# Side-chain swaps in an antibody Fv against GlmS

The target was glutamine--fructose-6-phosphate aminotransferase (GlmS) from Sulfurisphaera tokodaii.

Target sequence, its residues cited without a prefix: VIEEIKNAERVIVIGAGTSYHAGLYFSIELNRLGINSLPVIASEYYNVRSKKGDLVFAISQSGETIDVLQGIRMMRNSGAKIISLTNVIESAIARESDYKIYMRAGPEIGVAATKTFTTQLASILFILSVLKKENLKKMEK

Starting Fv, its heavy (H:) and light (L:) chains each numbered sequentially: VH: QLQLQESGPGLVKPSETLTLTCTVSGGSISSYTYFWVWIRQPPGKGLEWIGHIYYHGRTNYNPSLKSRVTVSVDTSKNQFSLKLNSVAATDTALYYCARTDYGDSGVAFDIWGQGTLVTVSS VL: QSALTQPASVSGSPGQSITISCTGTSSDVGSFSLVSWYQQHPGKAPELMIYKVSNRPSGVSDRFSGSKSGNTASLTISGLQAEDEADYYCSSYAGSYTWVFGGGTKLTVL

Co-folded model of the target and the binder:
């Protein structure tokens, strides 16, 4: 996963609602690390042209977010690779992803979006910390 | 606090066009996550999904009705509308507007209008 | 496209548990965890009881539960009460932004 992010020509981060905000944060931090990134509101996916070399980072706690699922289908058909961040093994989005990251959260509770958002951020922060460590090692040489 | 209310004629003659409007109150029809839905129920029968619209105008329709259905949105009036062409007796039904959330929080028809009965008769 | 299959009716006595089935295909119930259940009392609009297979909206009794196995989803009502007497509809996402409903089940409380 880390290697795919580092090697992507562009990291498209797609999410709906609070997952979009987590994705926006991730995309901002990726750009600060020199990784080209575009945050996408899932319901607006049809406005995004994807291509081979793009990596799509799909955020869906349930793995069944319809706008995200339809977005990653379109982008994969255009040649992009898909990484999913979800809490549900064998969900539709996870099954259709090339790589899968699972959050360690409790069962989905529809109105408990705050707890879900915190878990998404924790996963994103961990990925960013690994990417930052790789940059520091590179600079030491 | 979000409410949906259907309005339109209760009686439509065969072969004419049925037009219904749904007014959204207590919230905005302009949303990045919600789709605005039409569903109908013939008397004594089950529910049938007709179609939906996103506030920018993107639509999807039930394939069995697609040739006769148009759904539109007027964001300035906070309304969306159903147009069903060439109606027949089989189009007699209670017509509901509803909301669905295609985002993370919900993917079901969580808010419904009260329904309006449309009778197709000469 | 294709309707989901529900029994036409089910019945139970107060305090019992009943289960209503909803059978679809590998292209709807089998492919997605996006099944919802609606309760409809006579003369009223449907009310959402279960979404995403097993989630309850706020205000819905924990006597209502949902599950899915393969192409079949189930709604279970425990501790059956008189006010549970209603029509029940399942619905499933069927891909490409299309939805399908079951034919409905009339629940009678004896």

Every structure and binding outcome here was predicted by computation, and none was measured.

## Round 1: H:Asp104→Leu

H:Asp104→Leu was predicted to destabilize the complex severely. In the starting design, this CDR-H3 aspartate hydrogen-bonded to the target's Ser19 and Thr65. Leucine is similar in size but cannot accept bonds from hydroxyl groups, which probably explained the loss, although the variant gave no reliable docked structure to inspect. The starting design remained the current lead.

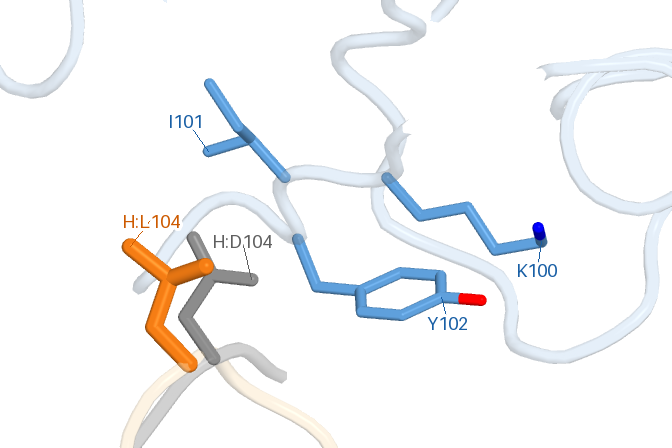
H:Asp104→Leu, with the old side chain in gray, the new one in orange, and target residues Lys100, Ile101 and Tyr102 in blue. Each close-up shows one of several predicted models, with close polar atoms joined by dashes; the text counts only contacts that most of the models share.

## Round 2: L:Ser33→Asp

Predicted binding was essentially unchanged by L:Ser33→Asp. Both residues at this CDR-L1 position rested against the target's Glu64 and made a backbone hydrogen bond to it. Aspartate also put a negative charge near that glutamate, but the preserved backbone bond may have mattered more than the repulsion. The swap was not kept.

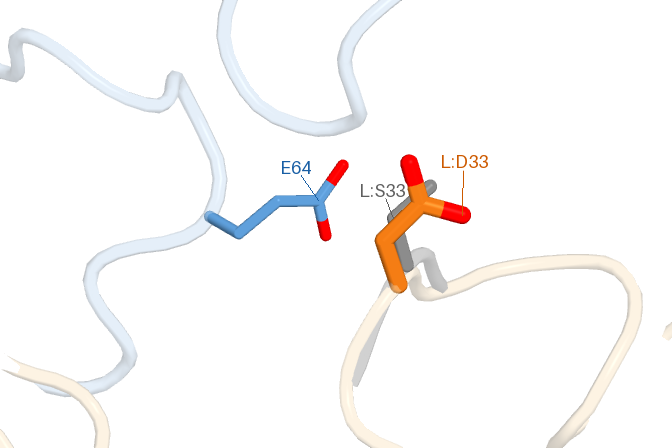
L:Ser33→Asp, shown with target Glu64.

## Round 3: H:His56→Trp + L:Ser96→Gln

With H:His56→Trp + L:Ser96→Gln, the Fv was predicted to bind about as well as the current lead. The CDR-H2 histidine had only grazed the target's Glu44 and Tyr46, whereas tryptophan lay against Ser43. In CDR-L3, glutamine stayed as marginal to Gln70 as serine had been.

Elsewhere, H:Thr33 gained contact with Ala16, and H:Tyr102 shifted its packing from Ile66 to Asp67. These rearrangements apparently brought no net benefit, and neither swap was carried forward.

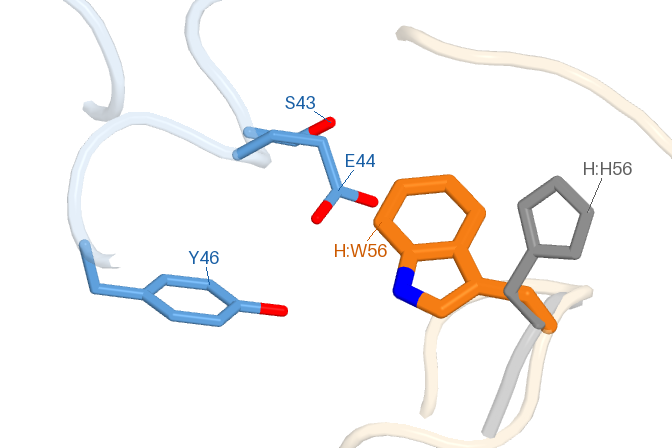
H:His56→Trp, shown with target Ser43, Glu44 and Tyr46.

## Round 4: L:Phe32→Tyr + L:Ser33→Asn

L:Phe32→Tyr + L:Ser33→Asn was predicted to stabilize the complex. Tyrosine preserved the CDR-L1 ring's packing against the target's Leu69 and Ala92 and added a hydrogen bond to Arg73. Asparagine held Glu64 just as serine had. Beyond this loop, H:Tyr54 gained contact with Asp67, while L:Tyr93 lost its hydrogen bond to Gln70.

A hydroxyl reaching the polar rim of a hydrophobic patch was a plausible source of the gain, though the tyrosine was never tested alone. Both swaps entered the current lead.

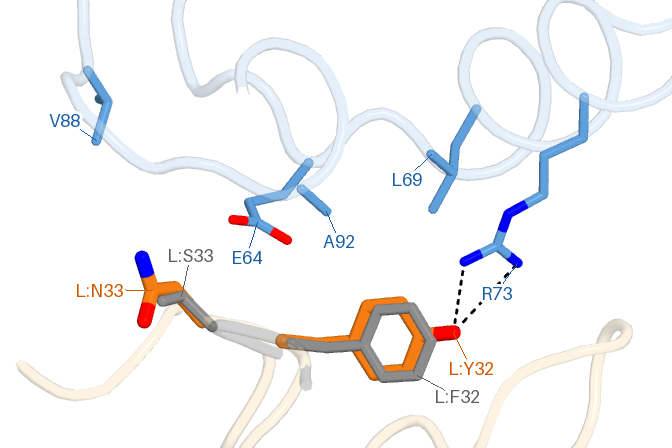
L:Phe32→Tyr + L:Ser33→Asn, shown with target Glu64, Leu69, Arg73 and Ala92.

## Round 5: H:Tyr54→Trp

The H:Tyr54→Trp variant was predicted to bind far worse. In the current lead, this CDR-H2 tyrosine sat against the target's Ser43 and Asp67 and hydrogen-bonded to the latter. With tryptophan, the Fv could not be placed with confidence. The larger ring may not have fitted, and it lacked the hydroxyl suited to this polar surface. Tyrosine stayed.

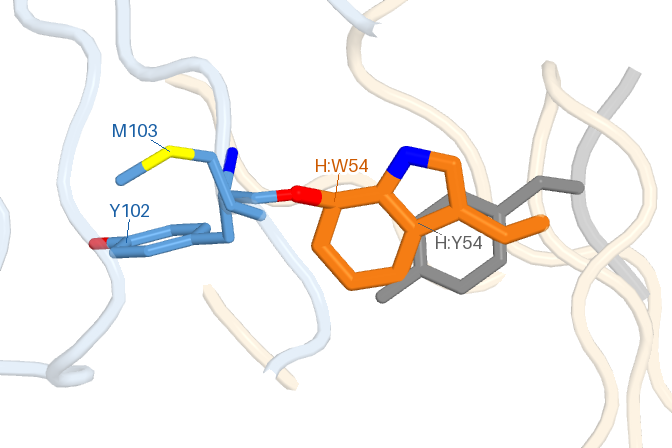
H:Tyr54→Trp, shown with target Tyr102 and Met103.

## Round 6: L:Tyr32→Phe + L:Leu34→Arg

A large destabilization was predicted for L:Tyr32→Phe + L:Leu34→Arg. The pair removed the hydroxyl that had bonded to the target's Arg73 and replaced a leucine nestled against Glu64 and Ile66. No dependable binding arrangement emerged.

Because the starting design had docked with L:Phe32, suspicion fell on arginine, a long, charged substitute beside hydrophobic Ile66. Its effect was not isolated, however. Both swaps were dropped.

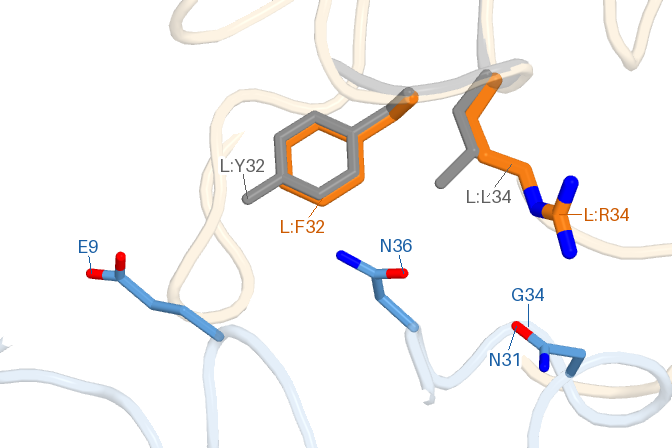
L:Tyr32→Phe + L:Leu34→Arg, shown with target Glu9, Asn31, Gly34 and Asn36.

## Round 7: L:Tyr32→Phe + L:Leu34→Glu

L:Tyr32→Phe + L:Leu34→Glu was also predicted to bind far worse, leaving the Fv's position uncertain. The same hydroxyl and leucine were removed, and glutamate might additionally have repelled the target's Glu64. Since both charges fared badly at L:34, lost nonpolar packing against Ile66 was the simpler inference, with the phenylalanine possibly contributing. The current lead stood.

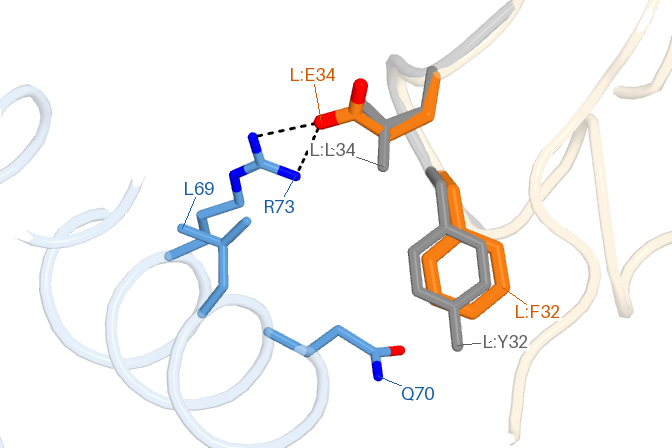
L:Tyr32→Phe + L:Leu34→Glu, shown with target Leu69, Gln70 and Arg73.

## Round 8: H:His56→Arg

The Fv was predicted to bind better with H:His56→Arg. In the current lead's model, histidine had touched and hydrogen-bonded to the target's Tyr46. Arginine instead lay against Glu44 and formed a salt bridge with it. Nearby, H:Tyr54 left Asp67 and hydrogen-bonded to Ser43 and Glu44.

Arginine's reach and positive charge probably suited this acidic spot in a way that histidine and tryptophan did not. The swap joined the current lead.

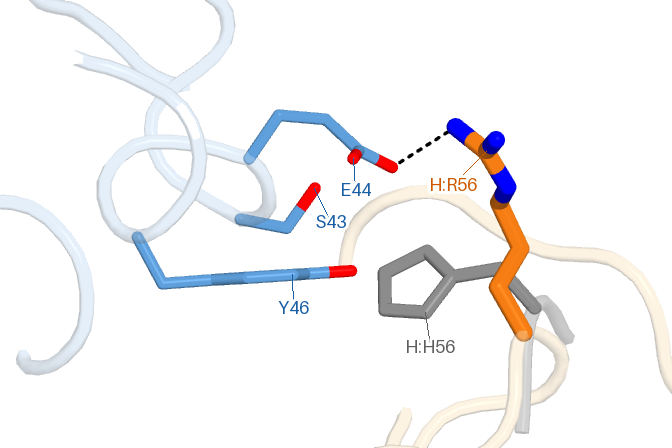
H:His56→Arg, shown with target Ser43, Glu44 and Tyr46.

## Round 9: H:Arg56→Tyr

H:Arg56→Tyr was predicted to destabilize the complex greatly. Tyrosine traded the salt bridge with the target's Glu44 for a hydrogen bond to the Ser43 backbone. H:Tyr32 and H:Tyr54 both lost their bonds to Ser43, and new ones from H:Tyr54 to Asp67 and H:Asp104 to Ser60 evidently did not compensate. The cost seemed to combine lost charge pairing with disturbed neighbors. Arginine was retained.

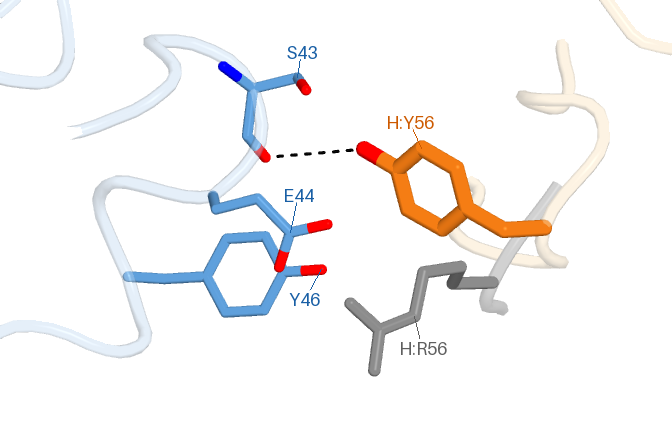
H:Arg56→Tyr, shown with target Ser43, Glu44 and Tyr46.

## Round 10: H:Phe35→Trp

H:Phe35→Trp left predicted stability about level. The CDR-H1 phenylalanine scarcely reached the target's Asp67, and tryptophan engaged it no more closely, although H:Arg58 picked up contact with Tyr45. Extra aromatic bulk appeared to be tolerated but of little use, so the current lead was unchanged.

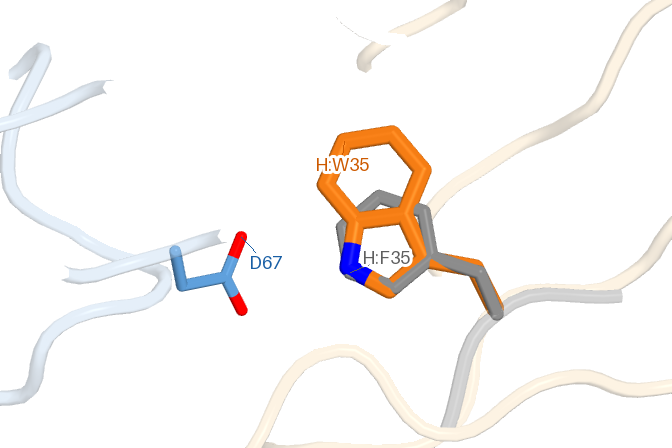
H:Phe35→Trp, shown with target Asp67.

## Round 11: H:Phe35→Tyr

Better binding was predicted for H:Phe35→Tyr. Where phenylalanine had merely brushed the target's Asp67, tyrosine pressed against it and formed a hydrogen bond. L:Tyr97 also gained a bond to Tyr45. Given tryptophan's neutral result, the benefit probably came from a hydroxyl well placed to donate to the carboxylate, rather than from size. This variant became the current lead.

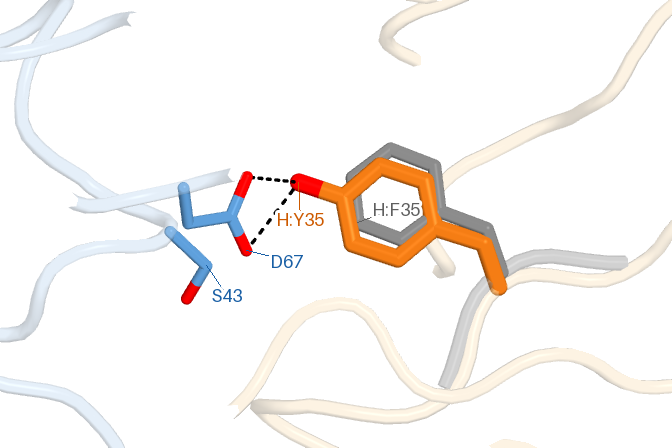
H:Phe35→Tyr, shown with target Ser43 and Asp67.

## Round 12: H:Tyr102→Glu + L:Asn33→Arg

Together, H:Tyr102→Glu + L:Asn33→Arg were predicted to destabilize the complex sharply. The CDR-H3 tyrosine had covered the target's Ile66 and shared a main-chain hydrogen bond with Asp67, while the asparagine had held Glu64. The variant yielded no trustworthy model of the complex.

Glutamate may have sacrificed packing while bringing like charge toward Asp67, and arginine may have crowded CDR-L1. The effects could not be separated, and neither swap was kept.

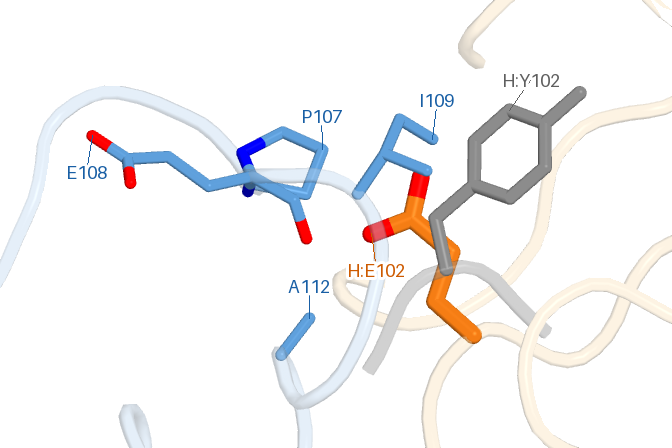
H:Tyr102→Glu, shown with target Pro107, Glu108, Ile109 and Ala112.

## Round 13: H:Arg56→Tyr + L:Tyr97→Leu

The variant carrying H:Arg56→Tyr + L:Tyr97→Leu was predicted to bind much worse. H:Tyr56 touched the target's Glu44 but could not form a salt bridge. In CDR-L3, L:Tyr97 had hydrogen-bonded to Tyr45 and Asp67 and lain against Tyr45, Ile66 and Gln70. Leucine kept only the Gln70 contact.

The heavy-chain swap had been very costly by itself in round 9, so leucine's share remained uncertain despite those losses. The pair was discarded.

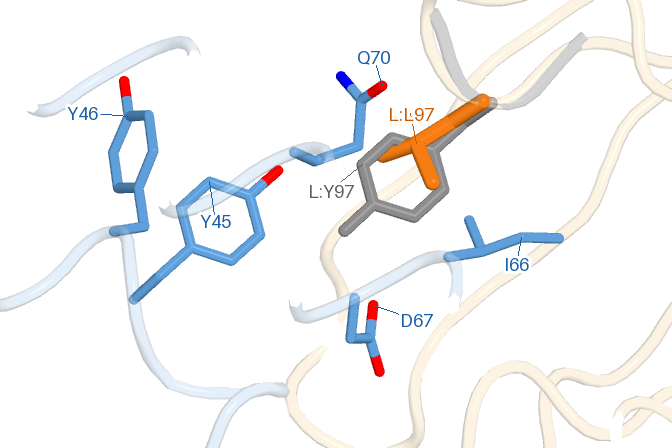
L:Tyr97→Leu, shown with target Tyr45, Tyr46, Ile66, Asp67 and Gln70.

## Round 14: H:Asp104→His + L:Leu34→Tyr

H:Asp104→His + L:Leu34→Tyr was predicted to bind worse. Histidine gave up aspartate's hydrogen bonds to the target's Ser19 and Thr65 and only skimmed residues such as Ala16, Thr18 and Thr65. L:Tyr34 maintained packing against Glu64 and Ile66 and added a bond to the Glu64 backbone, but L:Tyr32 lost contact with Ala92 and L:Tyr97 lost its bond to Tyr45.

Losing aspartate was a plausible cause, consistent with round 1, though either swap could have contributed. Neither was adopted.

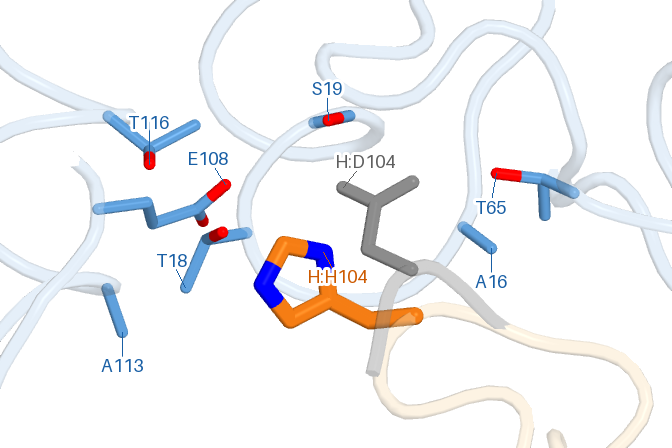
H:Asp104→His, shown with target residues including Ala16, Thr18, Ser19 and Thr65.

## H:Phe35→Tyr + H:His56→Arg + L:Phe32→Tyr + L:Ser33→Asn

The best design overall was the lead from round 11. It carried these four swaps, had a confidently modelled interface, and was predicted to bind far better than the starting Fv.

Final sequence: VH: QLQLQESGPGLVKPSETLTLTCTVSGGSISSYTYYWVWIRQPPGKGLEWIGHIYYRGRTNYNPSLKSRVTVSVDTSKNQFSLKLNSVAATDTALYYCARTDYGDSGVAFDIWGQGTLVTVSS VL: QSALTQPASVSGSPGQSITISCTGTSSDVGSYNLVSWYQQHPGKAPELMIYKVSNRPSGVSDRFSGSKSGNTASLTISGLQAEDEADYYCSSYAGSYTWVFGGGTKLTVL

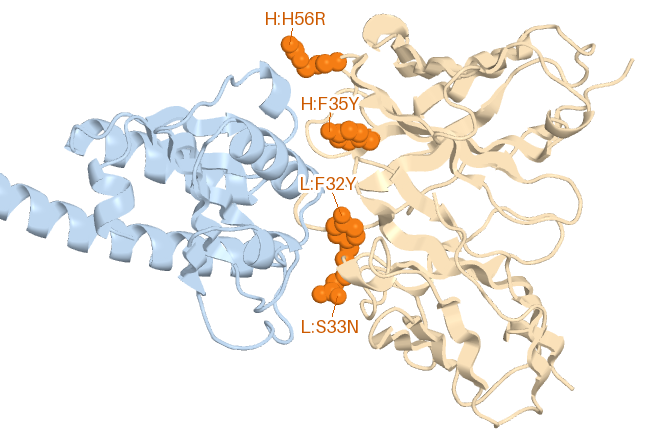
The whole final complex, with the target in pale blue, the binder in pale orange, and side chains that differ from the start as orange spheres.

## What this target wants from a binder

The predictions favored nonpolar cover over the target's Ile66, supplied by H:Tyr102, L:Leu34, L:Tyr93, L:Tyr97 and L:Trp99. For the acidic residues, they favored positive charges and tyrosine hydroxyls: H:Arg58, H:Tyr35 and L:Tyr97 at Asp67, and H:Arg56 and H:Tyr54 at Glu44. They also favored a short hydrogen-bond acceptor, H:Asp104, facing Ser19 and Thr65. The preferred CDR-L1 paired L:Tyr32, spanning Leu69, Ala92 and Arg73, with L:Asn33, whose backbone bond to Glu64 was also made by serine and aspartate.

The predictions argued against leucine at H:104, tryptophan at H:54 and tyrosine at H:56. On the weaker evidence of paired swaps, they also disfavored either charge at L:34 and glutamate at H:102. Added bulk offered no predicted advantage at H:35 or H:56, where the favored side chains each supplied a specific polar partner for a target carboxylate.